# Tuning a nanobody against Ta1429, swap by swap

The starting design is a 122-residue nanobody with no settled position on its target, the UPF0159 protein Ta1429 from Thermoplasma acidophilum. All structures and outcomes here are computed predictions, untested by experiment.

Target: EKVRLIKYSNEREEMQKVLALLMYPFAEDASGIISRIKAMELSEASAILERIRDLRKNRRMKVGRPFEAVNYVFEVTTNYGAFRDLQRHRFLSIVRKPLTVSYGFDVPPIIAKMPDLSEEYAEAMKDAERVYRIIKERYGAWIAQYAVPFAYRYPVVFTTNLAEATYFIELRSTPQAHFDLRDIAIRMYNEIKSVHPSLAGIIKFV

Starting binder: QVQLVESGGALVQPGGSLRLSCAASGFTFSDYQMRWYRQAPGKEREWVAAISYEGSSTAYEDSVKGRFTISRDDARNTVYLQMNSLKPEDTAVYYCAKEGDYTWGSYEFDSWGQGTQVTVSS

Predicted starting complex, target first:
Amino acid sequence: EKVRLIKYSNEREEMQKVLALLMYPFAEDASGIISRIKAMELSEASAILERIRDLRKNRRMKVGRPFEAVNYVFEVTTNYGAFRDLQRHRFLSIVRKPLTVSYGFDVPPIIAKMPDLSEEYAEAMKDAERVYRIIKERYGAWIAQYAVPFAYRYPVVFTTNLAEATYFIELRSTPQAHFDLRDIAIRMYNEIKSVHPSLAGIIKFV
Amino acid sequence: QVQLVESGGALVQPGGSLRLSCAASGFTFSDYQMRWYRQAPGKEREWVAAISYEGSSTAYEDSVKGRFTISRDDARNTVYLQMNSLKPEDTAVYYCAKEGDYTWGSYEFDSWGQGTQVTVSS
């Protein structure tokens, strides 16, 4: 629910597309490559990806342009603070809704461990929610969104490709990353693994 | 009509093992990736394991890697989940899922089974 993979293509098709782009520079024509790739077993294709993964020595080495051909659409429901950090990464397209109080709010882990502080935090969020509802009724949702604290969640839809997703996931899955982005990165990784178990092997530094 | 029927769920002690099965019908089984998901009470459903068409690639959620093994038998139209070194945290309803189509959608498959209950407690 926090991270949903909305759109992806069948792995056989995506694998064939990536392999065609990887092999094209060494081929005399495209039709010969297509025929060879259609005949290729998945285990053979996966072995090629494994060799490419092994050549990457660290997370700063990009996976290469052929992997830009594999596209995903994600919906991420996260707090606005984390969303602002997400925007710093290059995504192909972002669609978002106005901020609202309808999706609840996040409690930072350090606050969640302290019951008295958690209660004060929740009271502050409830107060902001009351102000939001008053402003929304009088002036509409677009104006009311200015009363929404950064801790409140909202869904954002974005598109990306496997090359960019690999970079994002490998960068933000480290212990040094902010906990919200690390959680999103790991969830995106699991989503990609669930639908593209062979292609996900290119994502090495998680 | 696609049908997925999970079986093999049981009550086991921590450290025990179980093998789940999912019998599939109504589609060309060998053409599709198969997956296992689980849902603990009060939790969202989470992905556990995936196996590619042809069975040559597998993937696992980190907390089960090394303990769980997904496999498939295309002749019997069945996907399996071998669960070893079971922990109380593995307590959930386990669902088998068939890979969905190329249309707009989430990671959710077109078809889900009814699930089988796994309970790990002493």
């Amino acid at each position: 629910e926090k991270v949903r993979l909305i759109k992806y293509s069948n792995e056989r098709e995506e694998m064939q597309k990536v392999l065609a782009l990887l092999m094209y520079p060494f081929a005399e024509d495209a039709s010969g490559i297509i025929s060879r790739i259609k005949a290729m077993e998945l285990s053979e294709a996966s072995a090629i990806l494994e060799r490419i993964r092994d050549l990457r020595k660290n997370r700063r080495m990009k996976v290469g342009r052929p992997f830009e051909a594999v596209n995903y659409v994600f919906e991420v429901t996260t707090n606005y603070g984390a969303f602002r950090d997400l925007q710093r990464h290059r995504f192909l397209s972002i669609v978002r809704k106005p901020l609202t109080v309808s999706y609840g709010f996040d409690v930072p882990p350090i606050i969640a461990k302290m019951p008295d502080l958690s209660e004060e935090y929740a009271e502050a969020m409830k107060d902001a929610e009351r102000v939001y509802r008053i402003i929304k009724e009088r002036y509409g949702a677009w104006i009311a969104q200015y009363a929404v604290p950064f801790a409140y969640r909202y869904p954002v839809v974005f598109t990306t490709n496997l090359a960019e997703a690999t970079y994002f996931i490998e960068l933000r899955s480290t212990p040094q990353a902010h906990f919200d982005l690390r959680d999103i990165a790991i969830r995106m990784y699991n989503e990609i693994k669930s639908v593209h178990p062979s292609l996900a092997g290119i994502i090495k530094f998680v | 009509q696609v049908q997925l029927v999970e079986s093999g769920g049981a009550l086991v002690q921590p450290g025990g093992s179980l093998r789940l099965s999912c019998a599939a019908s109504g589609f060309t089984f060998s053409d599709y990736q198969m997956r296992w998901y689980r849902q603990a009470p009060g939790k969202e459903r989470e992905w556990v394991a995936a196996i590619s068409y042809e069975g040559s690639s597998t993937a696992y959620e980190d907390s089960v890697k090394g303990r769980f093994t997904i496999s498939r038998d295309d002749a019997r139209n069945t996907v399996y989940l071998q669960m070893n070194s079971l922990k109380p945290e593995d307590t959930a309803v386990y669902y088998c899922a068939k890979e969905g189509d190329y249309t707009w959608g989430s990671y959710e498959f077109d078809s889900w089974g009814q699930g089988t209950q796994v309970t790990v407690s002493s």

Residues are numbered sequentially, not by an antibody scheme. Each candidate is built from and compared with the parent, the best design so far.

## Q33R and S56G

Problem: Would Q33R in CDR1 and S56G in CDR2 change predicted binding?

Solution: No, it stays equally poor. Neither version docks convincingly, so there are no contacts to interpret. The starting design remains the parent.

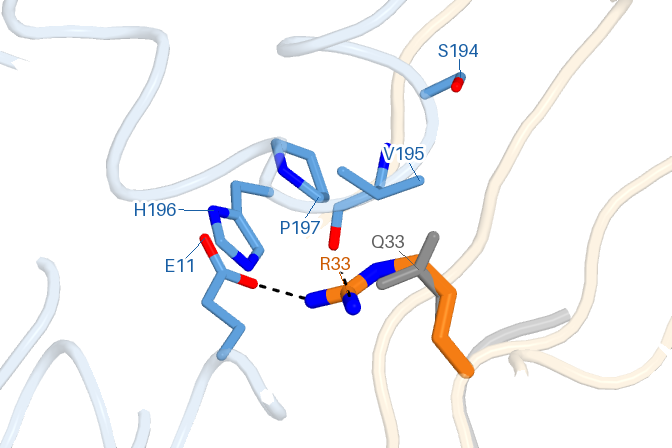
Q33R, with the old side chain gray, the new one orange, and target residues including Glu11 and Val195 blue. Throughout, dashed lines are the polar contacts of just the one model drawn; some don't hold up in repeat predictions, and the text doesn't count them.

## S56G and S106D

Problem: With S56G and the CDR3 swap S106D, is predicted binding stronger or weaker?

Solution: Neither; it is just as poor. With a more flexible CDR2 and an extra negative charge, the binder still finds no definite position. Both swaps are dropped.

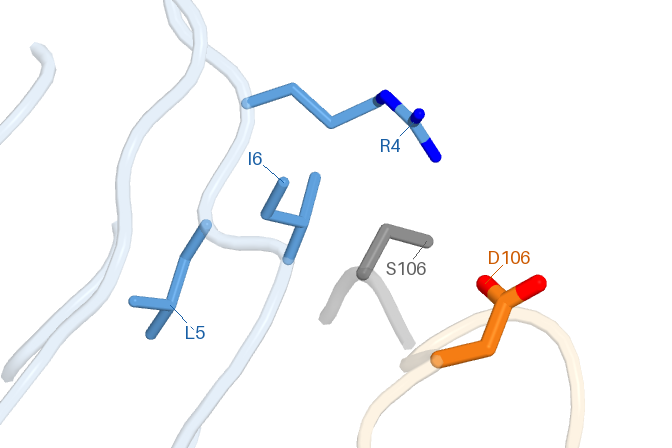
S106D with target Arg4, Leu5 and Ile6.

## Q33R and T103V

Problem: At a best estimate, do Q33R and the CDR3 swap T103V strengthen, weaken or preserve binding?

Solution: They strengthen it greatly, by this prediction. The binder now docks, with Arg33 resting against target Val195 and hydrogen-bonding to its backbone. Binder Val103 makes no lasting contact, yet Q33R did not help alongside S56G, so valine may contribute by shaping its loop. This candidate becomes the parent.

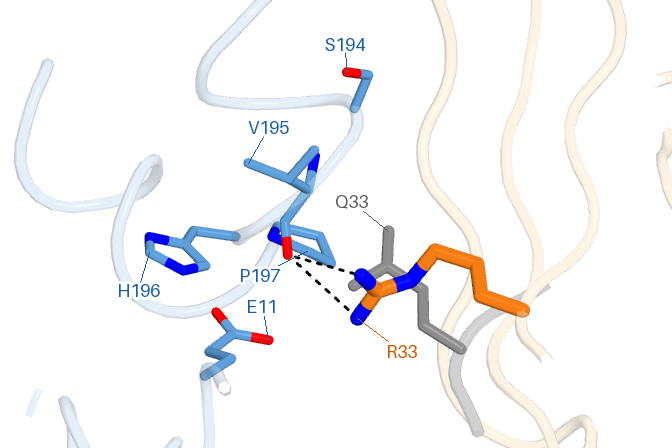
Q33R with target Glu11, Val195 and Pro197.

## R33Q, S56G and S106T

Problem: Would R33Q, S56G and S106T be a gain or a loss for binding?

Solution: A predicted loss. In the parent, Arg33 holds target Val195 and Ser106 leans on target Lys7; the candidate has no reliable placement. Losing arginine's reach is a plausible cause, though the swaps are not separated. The parent stays.

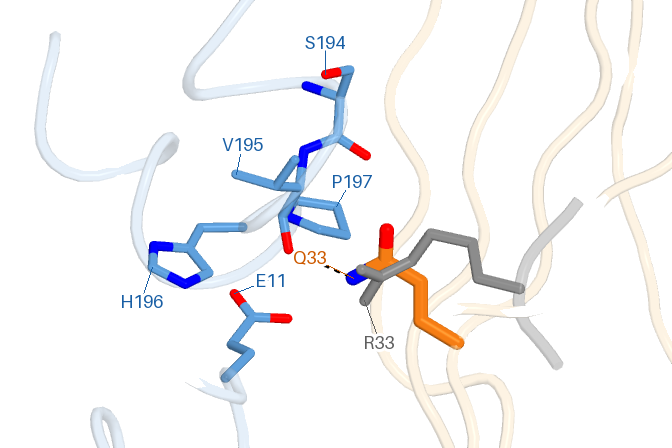
R33Q with target Glu11, Val195 and Pro197.

## R35S

Problem: Following R35S in CDR1, how does the binder compare with the parent?

Solution: It is predicted to bind far worse. Binder Arg35 donates a hydrogen bond to the backbone of target Ser194. Serine is probably too short to span that gap, and the docking becomes uncertain. Arg35 stays.

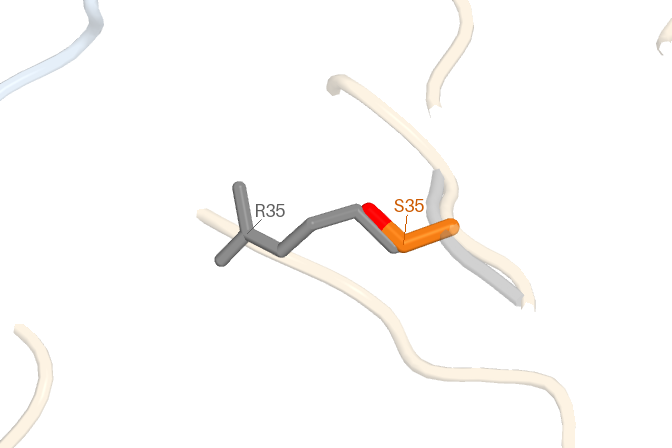
R35S, with the old binder laid onto the new pose and no target residue close enough to draw.

## Y102A

Problem: Would Y102A in CDR3 leave the nanobody binding any differently?

Solution: Yes, far more weakly, as modelled. Binder Tyr102 lies against target Ser9 and Asn10, hydrogen-bonding to the Asn10 backbone and to Glu13. Alanine has neither ring nor hydroxyl, which likely explains why the binder loses its footing. Tyr102 stays.

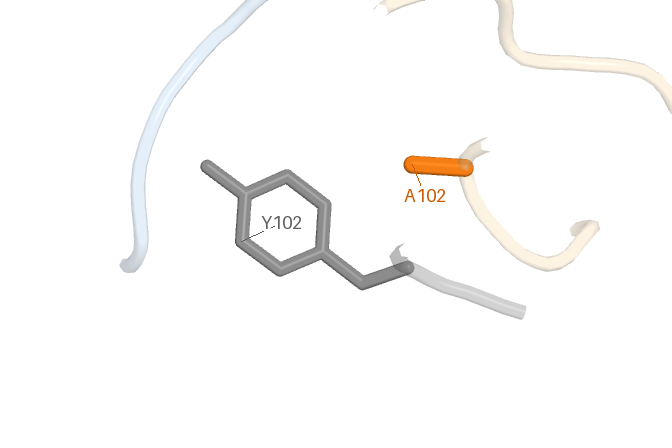
Y102A, with the old binder laid onto the new pose and no target residue in range.

## S56G

Problem: Pick the word for predicted binding with S56G alone: stronger or weaker?

Solution: Stronger. Neither serine nor glycine keeps in contact with the target, so local contacts do not explain it. Glycine may let CDR2 turn more comfortably; elsewhere, binder Glu44 now meets target Arg187. The swap is carried forward.

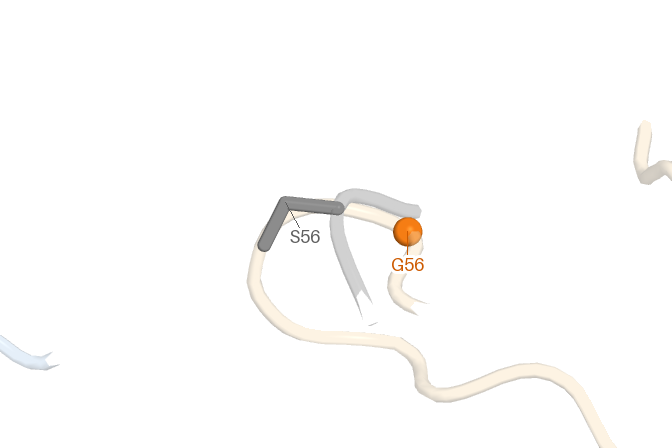
S56G, with no target residue close enough to draw.

## A59E and G105S

Problem: Would you estimate that A59E in CDR2 and G105S in CDR3 strengthen, weaken or preserve binding?

Solution: They weaken it sharply, by this prediction. In the parent, Ala59 sits against target Pro197, and the Gly105 backbone hydrogen-bonds to target Ser9. The candidate no longer docks clearly. Glutamate may be too large and charged beside proline, or serine may strain the loop. Neither is kept.

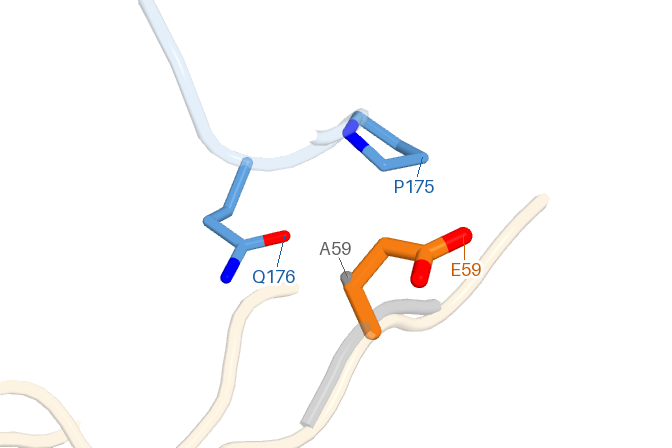
A59E with target Pro175 and Gln176, the old binder laid onto the new pose.

## R33K, A50T and W104K

Problem: Would R33K, A50T in CDR2 and W104K in CDR3 be a gain or a loss?

Solution: A large predicted gain. Binder Lys33 trades arginine's hold on target Val195 for a salt bridge with Glu11 and contact with Pro197. Where binder Ala50 only grazed target Ser194, Thr50 hydrogen-bonds to its backbone and fits against both it and Pro197. Binder position 104 has no persistent contact either way.

The whole binder shifts, bringing its Tyr53 onto target Leu42 and its Ser57 onto Pro197. Binder Arg35 loses a hydrogen bond to target Tyr8 and its packing against Ser194, while binder Glu44 leaves the target's Lys2 backbone and nears the like-charged Glu1.

The charge pairing and threonine's snugger fit plausibly outweigh those costs, but no swap can claim sole credit. This candidate becomes the parent.

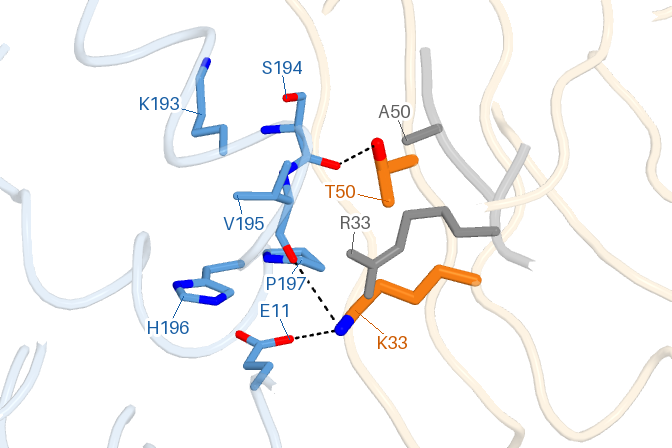
R33K and A50T with target Glu11, Ser194, Val195 and Pro197.

## K33R, T50A and E54W

Problem: Following K33R, T50A and the CDR2 swap E54W, how does binding compare with the parent's?

Solution: It is predicted to be far worse. The binder gives up Lys33's salt bridge to target Glu11 and Thr50's bond to target Ser194, and its placement becomes unclear. Arginine and alanine supported docking earlier, so bulky Trp54, replacing a glutamate that just brushes target Leu42, may share the blame. The parent stays.

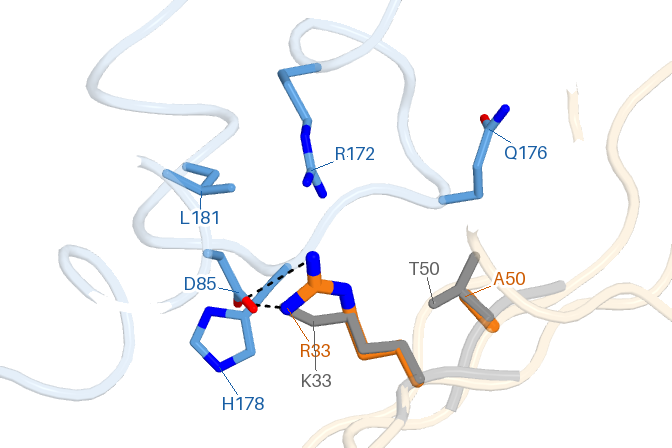
K33R and T50A with target Asp85, Arg172 and Gln176, the old binder laid onto the new pose.

## D31E and F109L

Problem: Would D31E in CDR1 and F109L in CDR3 make any difference to binding?

Solution: No, essentially none is predicted. Neither position engages the target consistently, before or after. Binder Arg35 regains its packing against target Ser194 without evident benefit, and the parent is unchanged.

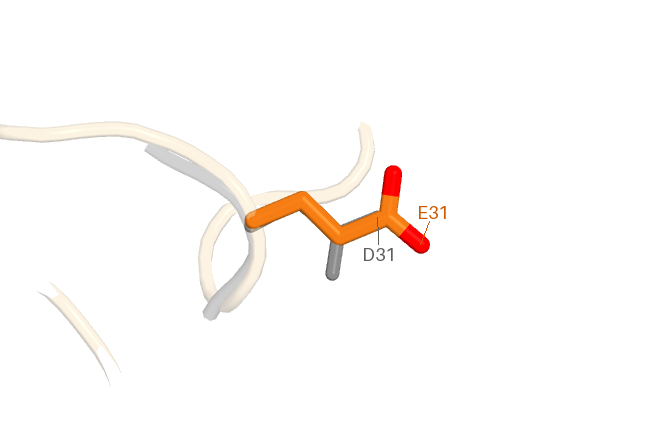
D31E, with no target residue near enough to show.

## D31E, S52N and S106D

Problem: Which word fits binding with D31E, S52N in CDR2 and S106D: stronger or weaker?

Solution: Neither; it is computed to be about equal. Binder Ser52 only skims the target, whereas Asn52 hydrogen-bonds to target Glu11 and Ser198 and rests on Pro197. Binder Asp106 adds a salt bridge to target Lys7, while binder Glu31 stays unengaged. The new polar bonds may merely repay the cost of displacing water. The parent stays.

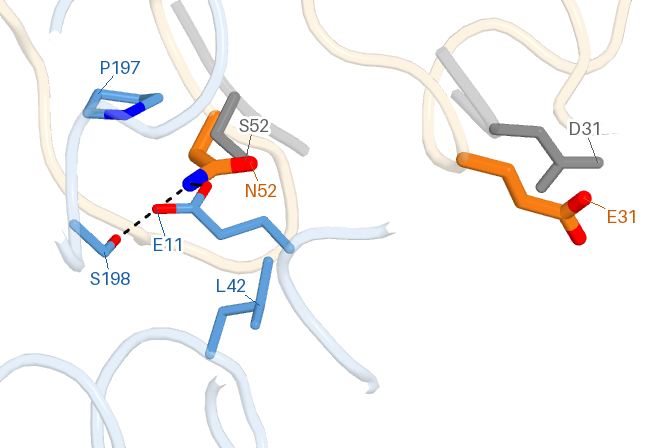
S52N and D31E with target Glu11, Leu42, Pro197 and Ser198.

## D31E, S52N and S106Y

Problem: What is your best estimate for D31E, S52N and S106Y: is binding strengthened, weakened or preserved?

Solution: Preserved, by this prediction. Binder Asn52 again bonds to target Glu11 and Ser198, and Tyr106 only grazes target Lys7. Binder Glu44 exchanges its unfavorable approach to target Glu1 for a backbone hydrogen bond, but binder Glu54 nears the like-charged target Glu41. These effects may cancel, and no swap is kept.

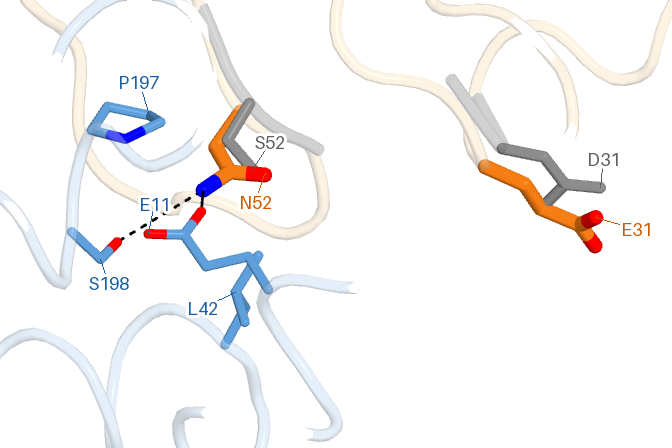
S52N and D31E with target Glu11, Leu42, Pro197 and Ser198.

## K33Q, T50A and K104Y

Problem: Would K33Q, T50A and K104Y be a gain or a loss?

Solution: A large predicted loss. Binder Gln33 bonds to the target's Val195 backbone but, being neutral, cannot replace the salt bridge to Glu11. Binder Ala50 touches target Ser194 without threonine's hydrogen bond, and position 104 remains unengaged. New hydrogen bonds from binder Tyr53 and Ser57 to target Asn10 and Ser46, respectively, apparently fail to compensate. The parent stays.

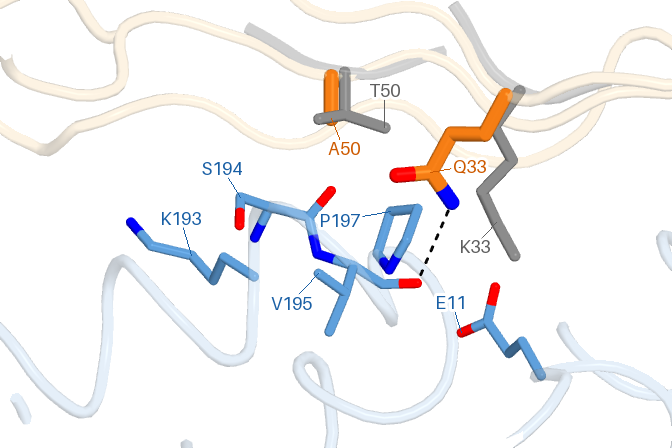
K33Q and T50A with target Glu11, Ser194, Val195 and Pro197.

## What this target wants

The best design comes from the R33K, A50T and W104K candidate. Relative to the start it carries Q33K, A50T, S56G, T103V and W104K, with a confidently modelled interface and far better predicted binding.

Final binder: QVQLVESGGALVQPGGSLRLSCAASGFTFSDYKMRWYRQAPGKEREWVATISYEGGSTAYEDSVKGRFTISRDDARNTVYLQMNSLKPEDTAVYYCAKEGDYVKGSYEFDSWGQGTQVTVSS

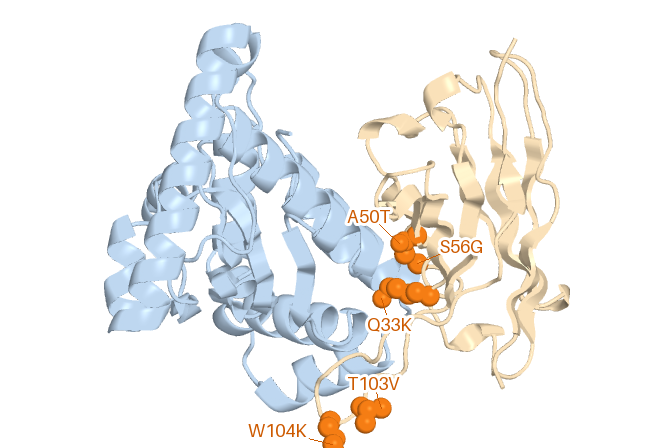
The final complex, with the target pale blue, the binder pale orange and side chains that differ from the start as orange spheres.

The predictions favor a binder that grips the target from Asn190 to Ser198. On the binder, that means a long donor, Arg35, and a compact hydroxyl, Thr50, for the target's Ser194 backbone, plus small Ser57 and Ala59 against its Pro197. The framework contributes too: Trp47 covers target Asn190, Lys193 and Ser194, and Asp62 pairs with Lys193.

They also favor aromatic Tyr102 and Tyr107 along the target's Tyr8 to Asn10 loop, positive Lys33 facing its Glu11, and glycine at binder position 56. Single swaps support Arg35, Gly56 and Tyr102, while the case for Lys33 and Thr50 rests on combinations.

Avoid trimming Arg35 or Tyr102, or giving up Lys33 and Thr50 together, and be wary of bulk or charge at binder position 59. Extra polar contacts from positions 52 and 106 bring no predicted gain.